# Design review of a minibinder against Alba

The binder covers a surface of Alba where a helix lies beside a β-sheet. Valine and isoleucine side chains form a hydrophobic strip between the two, bordered by tyrosines, serines, basic residues and exposed strand backbone. Alba is a DNA- and RNA-binding protein, here from Thermoproteota.

Target sequence: MSSQPKAPKTIILGNRPLRDYLLESIVSLNRESDVIEILGRGRHIYRAVNLYNMLSSRLGDRISIKNVEIGSMLIRNRRVSYIKITIQRI

Starting binder, 66 residues: MRFSPEEQMRILRRALRGLEAYLARIEAGEQLFQDGYDEDIARPGRIFIRTLRRQLREAERRAAAQ

Folding the sequences together gives this model.
Amino acid sequence: MSSQPKAPKTIILGNRPLRDYLLESIVSLNRESDVIEILGRGRHIYRAVNLYNMLSSRLGDRISIKNVEIGSMLIRNRRVSYIKITIQRI
Amino acid sequence: MRFSPEEQMRILRRALRGLEAYLARIEAGEQLFQDGYDEDIARPGRIFIRTLRRQLREAERRAAAQ
């Protein structure tokens, strides 16, 4: 990677159990990147907030919030709400 | 990373402003996000705001102690 650091890992929540995304988040922060993004769209917004709370409970002061983005986007001509929580390992 | 307390305060204040504005639109009855989940975020959103406010107070205390 000659021109810039690895891009943050973006974890897009789908229908899998939240524990799977929790493990993916922890592994990514330990092995792949200092920064991850948790993206929840539509019905997954609530799950994204819960995932952050689980991560915060587990990792405590070893992570901090770098950014929180809330808005809407057009997907196939439908406006879909989202939350994106950016977390940095300390 | 070691965000200074001042940097952490700025990050948290921006996050709170955005989240609070979003919830205010939901409370005003805006249906901009039409899949039924706007109302489902209100409670977890308020819990998240409480968490962020606690972290902001902590950052403020650290900044004042410097």

In the starting model, the binder's first helix lays Ile11 against Alba's Lys66, Ala15 against Val68, and Leu19 and Tyr22 against Ile70. From the connecting loop, Phe33 meets target Gly71, Ser72 and Ser81. The second helix follows Alba's helix, setting Phe48 among target Val49, Tyr52, Ile65, Val68, Ile83 and Ile85.

All structures and binding outcomes here are computational estimates, and none has been measured. Each candidate is made by mutating the incumbent, the best binder so far, and is ranked against it.

## Aspartate 40 to tryptophan

This candidate ranks about level with the starting design. Asp40, in the second helix, only grazes Alba's Tyr46, and tryptophan finds no lasting partner despite its size. Binder Leu52 settles against target Ile65, but the mutation is not kept.

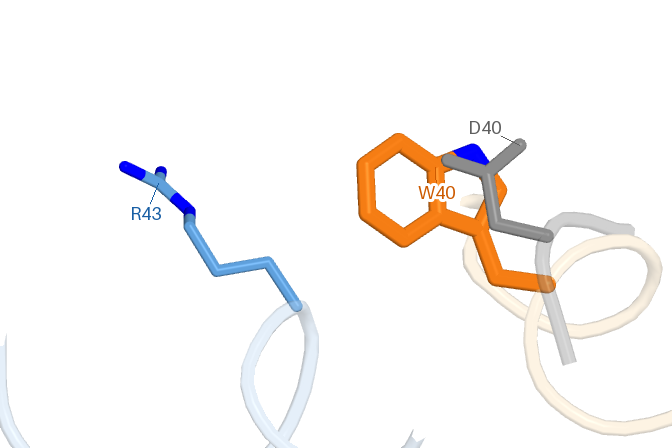
Aspartate 40 to tryptophan near target Arg43, with the old side chain in gray, the new one in orange and target residues in blue. Here and below, any dashes link polar atoms that lie close in one sampled model; the text follows the consensus of the predictions, so the two can differ.

## Proline 44 to tyrosine

Predicted binding is essentially unchanged, and the incumbent stays. In the second helix, proline rests on Alba's Tyr46 and Val49, whereas tyrosine keeps only Tyr46. New hydrogen bonds from binder Thr51 and Gln55 to target Asn53 and Ser56 may offset that loss.

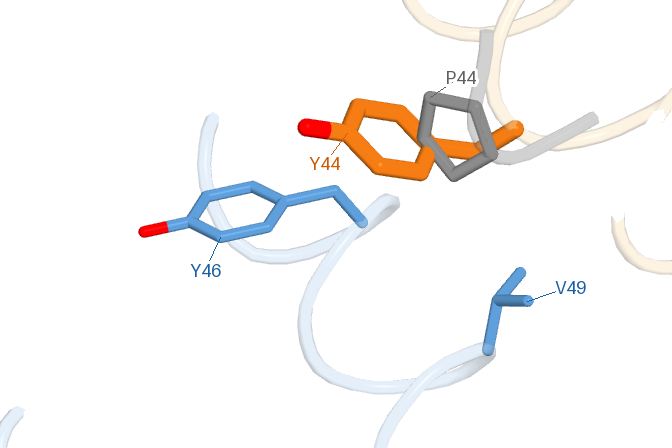
Proline 44 to tyrosine, with target Tyr46 and Val49.

## Leucine 52 to lysine

The candidate underperforms in silico and is set aside. This second-helix leucine lightly touches Alba's Ile65; with lysine, the binder cannot be placed reliably. A charge may be unwelcome so near the hydrophobic strip.

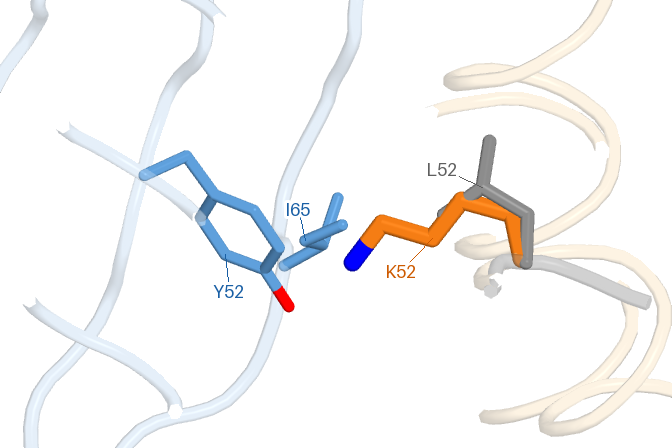
Leucine 52 to lysine, laid onto the incumbent's pose beside target Tyr52 and Ile65.

## Glutamine 8 to isoleucine

This mutation is predicted to weaken binding, so glutamine stays. From the first helix, Gln8 brushes Alba's Ser64 and Ile65, while the variant has no dependable pose. A polar side chain plausibly suits this strand edge, since isoleucine's side chain cannot hydrogen-bond to exposed backbone.

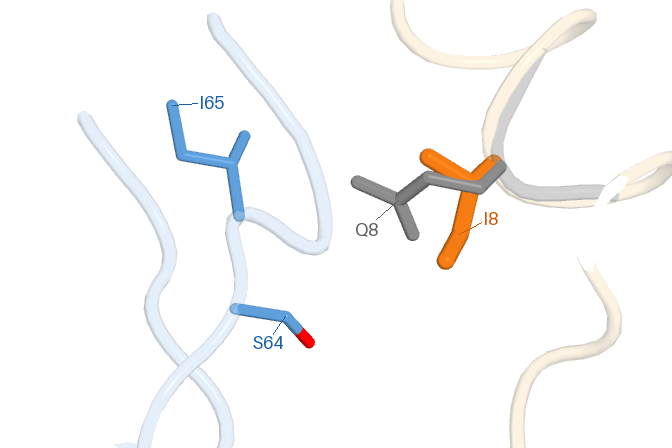
Glutamine 8 to isoleucine, laid onto the incumbent's pose beside target Ser64 and Ile65.

## Leucine 52 to tyrosine

The candidate ranks worse and is dropped. Leucine's light contact with target Ile65 again gives way to an uncertain placement. With both lysine and tyrosine disfavored, the position seems to prefer a nonpolar side chain of moderate size.

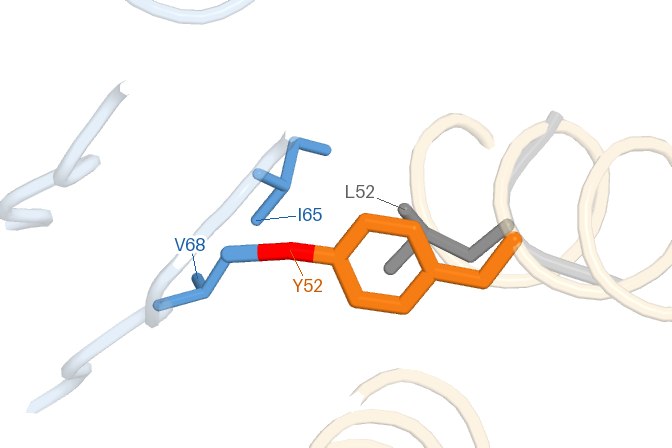
Leucine 52 to tyrosine, with target Ile65 and Val68.

## Tyrosine 37 to asparagine

The ranking hardly moves, leaving the incumbent in place. Tyr37, early in the second helix, lies against Alba's Gly42 and Arg43, and asparagine holds neither. That packing apparently contributes little.

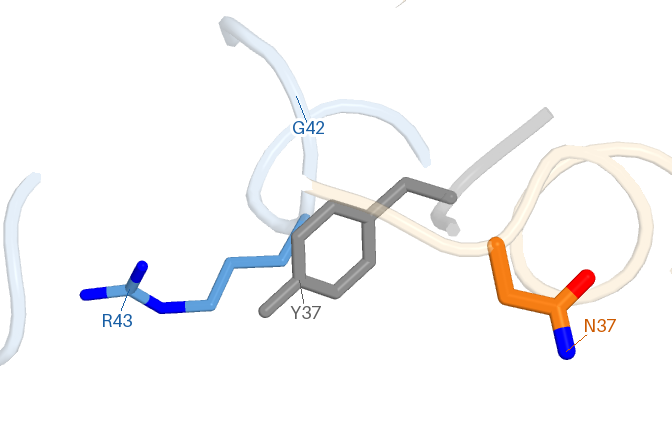
Tyrosine 37 to asparagine, with target Gly42 and Arg43.

## Leucine 19 to tyrosine

This candidate ranks far better and becomes the incumbent. From the first helix, leucine reaches only Alba's Ile70, while tyrosine also reaches Val49 and Ile83. The longer aromatic side chain probably helps by spanning the strip from sheet to helix. The pose shifts as well: binder Pro44 leaves target Tyr46 for Asn50 and gains a backbone hydrogen bond to Asn53.

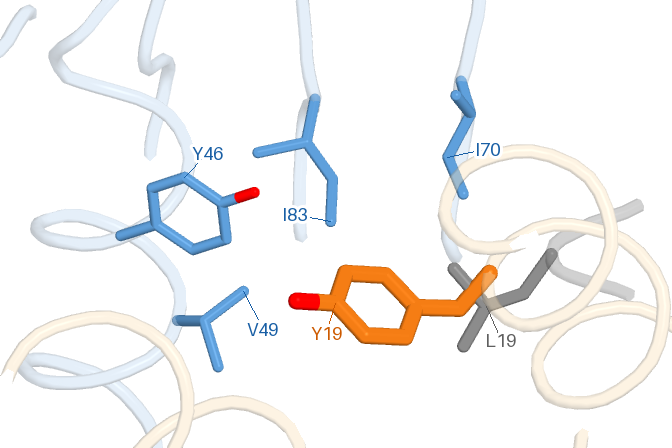
Leucine 19 to tyrosine, with target Tyr46, Val49, Ile70 and Ile83.

## Methionine 1 to valine

The result is a near tie, and methionine stays. At the binder's N-terminus, methionine skims Alba's Ile90, and valine skims Gln88 and Ile90. Neither seems buried enough to matter.

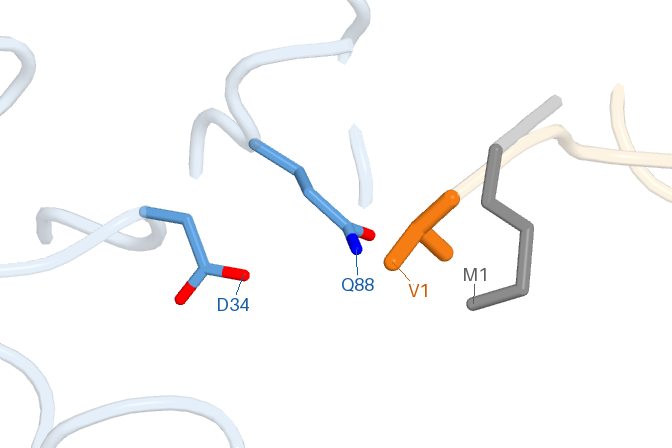
Methionine 1 to valine, with target Asp34 and Gln88.

## Glutamine 8 to glutamate and tyrosine 19 to leucine

The pair underperforms by a wide margin in silico and is not kept. It puts a charge near Alba's Ile65 and removes the ring that spans Val49, Ile70 and Ile83, and no reliable pose emerges. Undoing the earlier gain at position 19 could explain much of the drop, so glutamate's share is unclear.

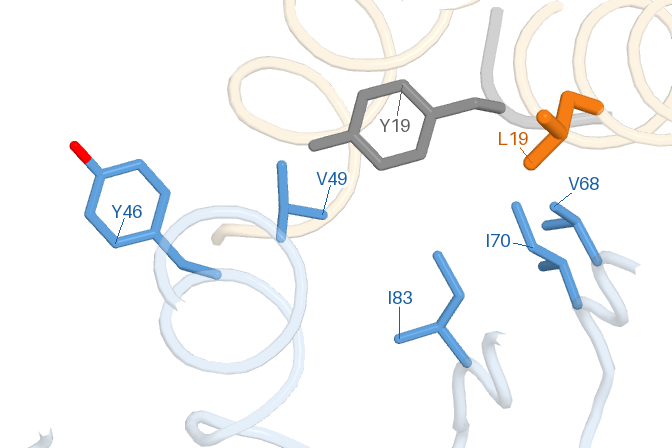
Tyrosine 19 to leucine, with target Tyr46, Val49, Val68, Ile70 and Ile83.

## Leucine 32 to valine and phenylalanine 48 to leucine

Together these mutations are predicted to weaken binding greatly, and both are discarded. In the incumbent, loop residue Leu32 just reaches Alba's Arg79, while Phe48 presses against Val49, Tyr52 and Ile85. The variant's placement is uncertain. Losing the central aromatic ring is the likelier cause, though this candidate cannot separate the two.

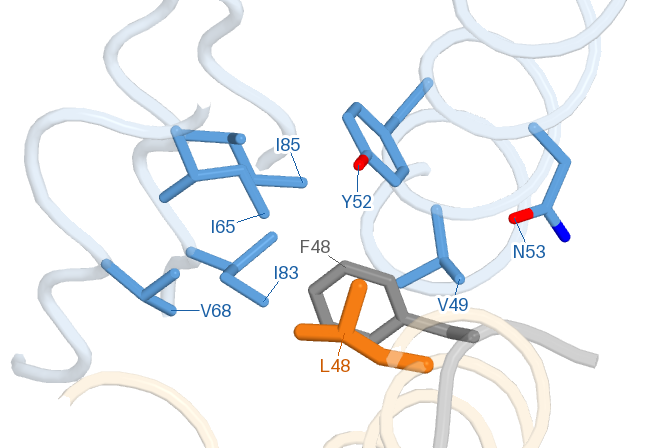
Phenylalanine 48 to leucine, among target Val49, Tyr52, Asn53, Ile65, Val68, Ile83 and Ile85.

## Phenylalanine 3 to tyrosine and tyrosine 37 to valine

This candidate ranks alongside the incumbent without replacing it. Either ring at position 3, in the N-terminal loop, lies against Alba's Lys66. Valine gives up the contact that binder Tyr37 makes with target Tyr46 in this pose, again suggesting that position 37 is tolerant.

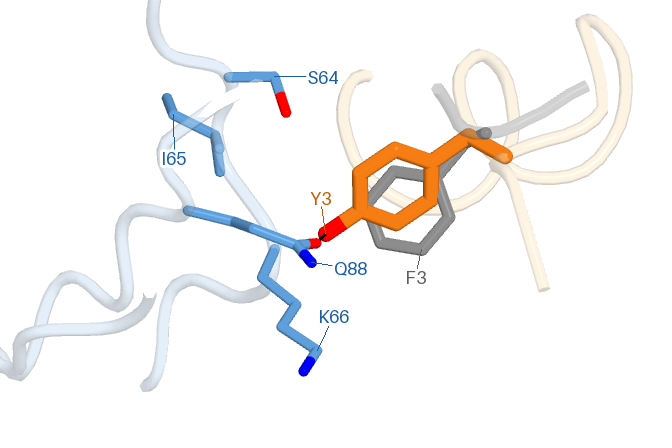
Phenylalanine 3 to tyrosine, with target Ser64, Ile65, Lys66 and Gln88.

## Tyrosine 22 to glycine and proline 44 to alanine

The pair ranks far worse and is dropped. Glycine loses Tyr22's contact with Alba's Ile45. In a shifted pose, alanine meets target Tyr46 and Val49 in place of proline's partners, Asn50 and Asn53, and binder Tyr19 loses target Val49. Glycine may both remove packing and loosen the first helix, but neither mutation is tested alone.

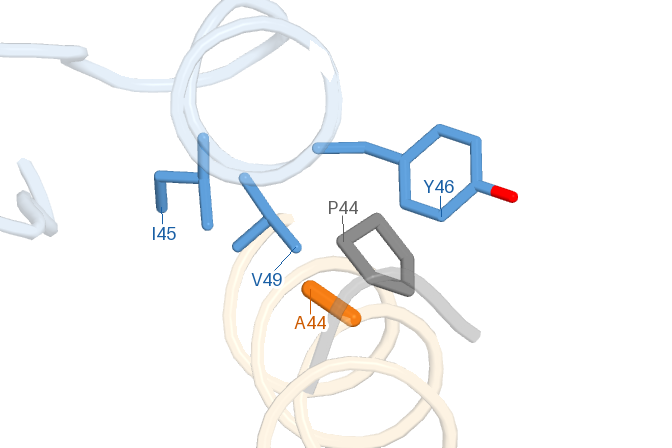
Proline 44 to alanine near target Ile45, Tyr46 and Val49, with the old binder laid onto the new pose.

## Alanine 15 to valine and arginine 25 to asparagine

In silico, this first-helix pair underperforms the incumbent, which stays. Valine retains alanine's contact with Alba's Val68, but binder Ile11 comes away from target Ile65 and Lys66. Position 25 has no stable target contact either way. The branched valine may prop the helix off the sheet, although asparagine, a poor helix former, could also contribute.

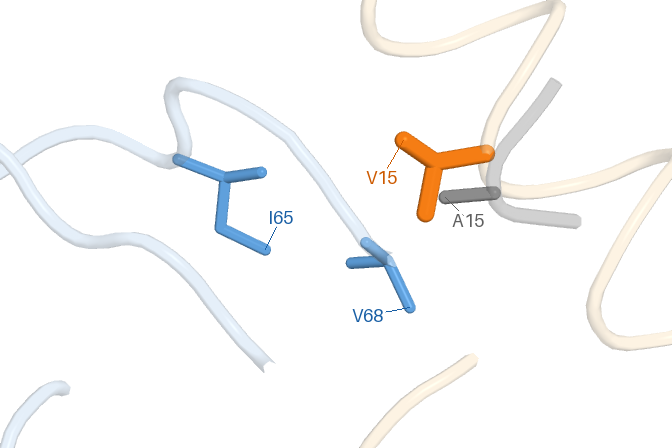
Alanine 15 to valine, with target Ile65 and Val68.

## Alanine 15 to leucine

The mutation is predicted to weaken binding sharply and is not kept. Alanine sits on Alba's Val68, whereas leucine meets Ile45 in a different pose altogether. This suggests that the close approach to Val68 leaves room only for a small side chain.

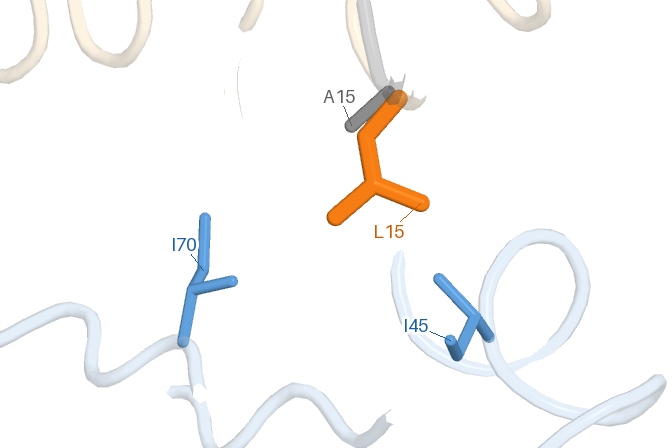
Alanine 15 to leucine near target Ile45 and Ile70, with the old binder laid onto the new pose.

## Isoleucine 26 to arginine

This candidate ranks far worse, so isoleucine remains. Late in the first helix, Ile26 only grazes Alba's Tyr46, and arginine makes no consistent contact. So small a change in contacts does not explain the drop.

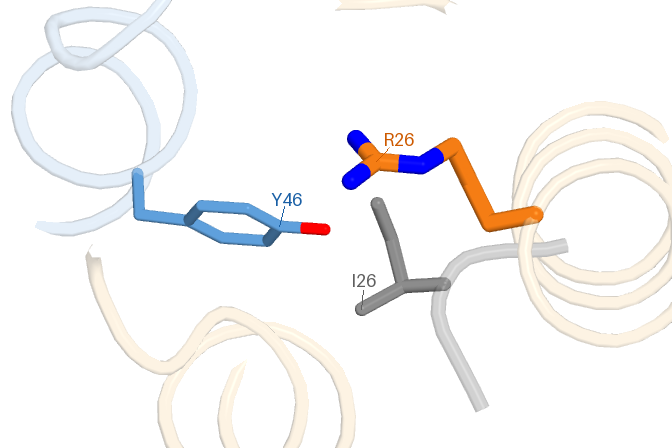
Isoleucine 26 to arginine, with target Tyr46.

## Tyrosine 19 to leucine and phenylalanine 33 to aspartate

The pair outperforms the incumbent in silico, and both mutations carry forward. Leu19 again touches only Alba's Ile70. In the loop, aspartate keeps phenylalanine's contact with target Ser81 and adds a hydrogen bond to its backbone. The pose shifts, and binder Tyr22 leaves target Ile45 to hydrogen-bond with the backbone of Gly71.

This candidate differs from the starting design only at position 33, so aspartate accounts for its advantage over the start. A short carboxylate readily accepts hydrogen bonds from backbone amides and may anchor the loop to the sheet.

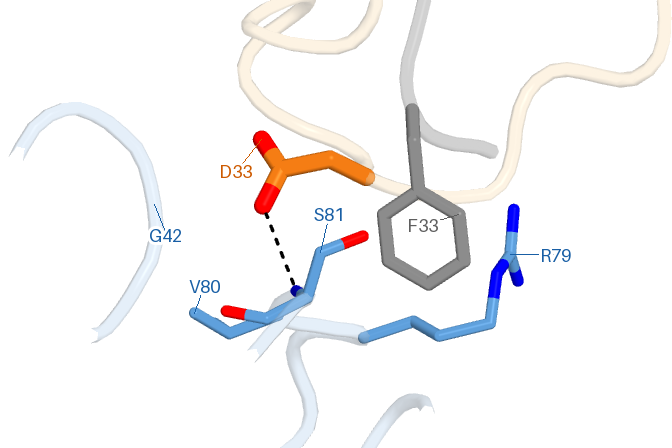
Phenylalanine 33 to aspartate near target Gly42, Arg79, Val80 and Ser81, with the old binder laid onto the new pose.

## Phenylalanine 48 to alanine

Predicted binding weakens greatly, and the incumbent stands. Phenylalanine contacts Alba's Val49, Tyr52, Val68, Ile83 and Ile85; alanine keeps only Val49 and adds a backbone hydrogen bond to Asn53. As the binder shifts, its Tyr22 loses target Ile70 and the bond to Gly71. A methyl group probably cannot fill the hydrophobic site that holds the pose.

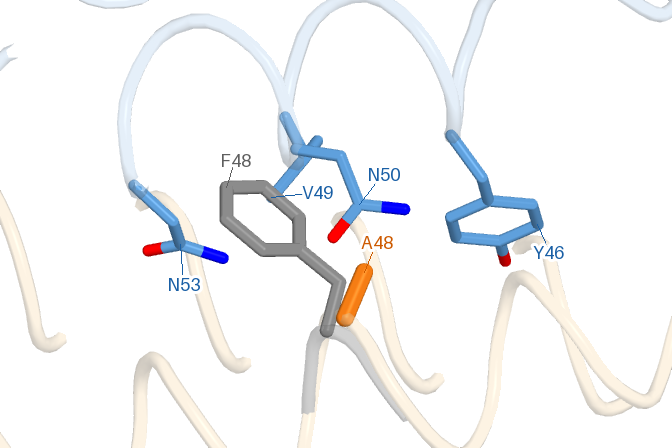
Phenylalanine 48 to alanine near target Tyr46, Val49, Asn50 and Asn53, with the old binder laid onto the new pose.

## Leucine 19 to threonine

The candidate ranks far worse and is set aside. Leucine rests on Alba's Ile70, while threonine scarcely reaches Val68 and Ile70. Binder Tyr22 also loses a hydrogen bond to target Ser72. Threonine is probably too short to cover a patch that both leucine and tyrosine can reach.

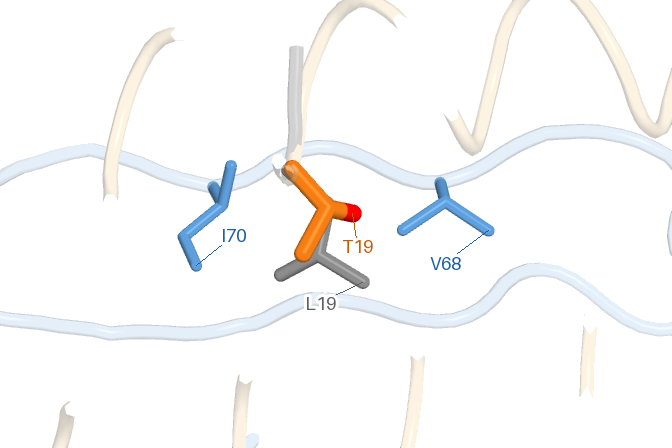
Leucine 19 to threonine, with target Val68 and Ile70.

## Proline 44 to glycine

This mutation is predicted to strengthen binding and is kept. Glycine retains little of proline's contact with Alba's Tyr46 and Val49, but binder Arg43 and Ile47 now lie against that tyrosine, and the backbone of binder Leu32 hydrogen-bonds to target Ser81. Removing the side chain may let its neighbors settle closer. That would fit the lack of gain from bulky tyrosine here, while the alanine result is obscured by its companion mutation.

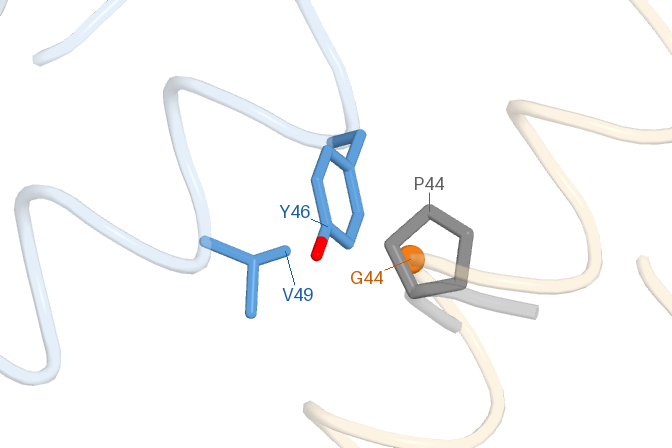
Proline 44 to glycine, with target Tyr46 and Val49.

## The design with phenylalanine 33 to aspartate and proline 44 to glycine

The best design of the series differs from the start by these two mutations. It ranks far better than the start, and its interface is predicted with confidence.

Final binder: MRFSPEEQMRILRRALRGLEAYLARIEAGEQLDQDGYDEDIARGGRIFIRTLRRQLREAERRAAAQ

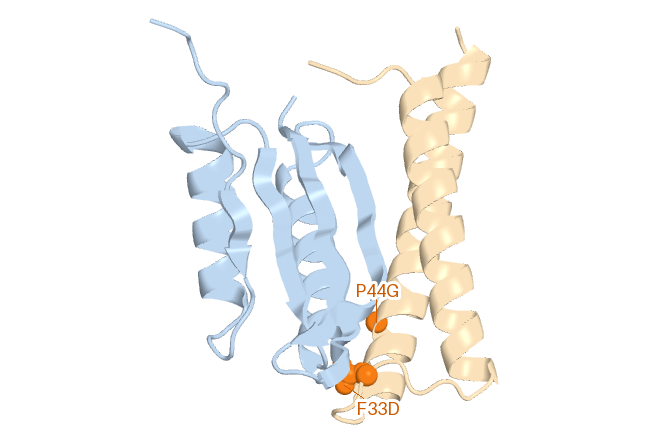
The final complex, with Alba in pale blue, the binder in pale orange and the mutated positions 33 and 44 as orange spheres.

## What Alba wants from a binder

The predictions favor hydrophobic cover over the strip between Alba's helix and sheet. Binder position 48 suits phenylalanine, position 15 a small alanine against target Val68, and position 19 a side chain long enough to cover target Ile70. Tyrosine ranks far above leucine at 19 when Phe33 is present, but is untested with Asp33.

Around that core, the models favor hydrogen bonds to exposed backbone. In the final design, binder Asp33 bonds to target Ser81, binder Tyr22 to target Gly71, and binder Gln8 to target Ile65. Glycine is preferred at binder position 44, opposite Alba's Tyr46, while positions 1, 3, 37 and 40 tolerate the replacements tried.

The predictions argue against shrinking Phe48, enlarging Ala15, or placing threonine at 19, isoleucine at 8, arginine at 26, or lysine or tyrosine at 52. Removing the ring of Tyr22 also looks risky, though that evidence comes from a paired mutation.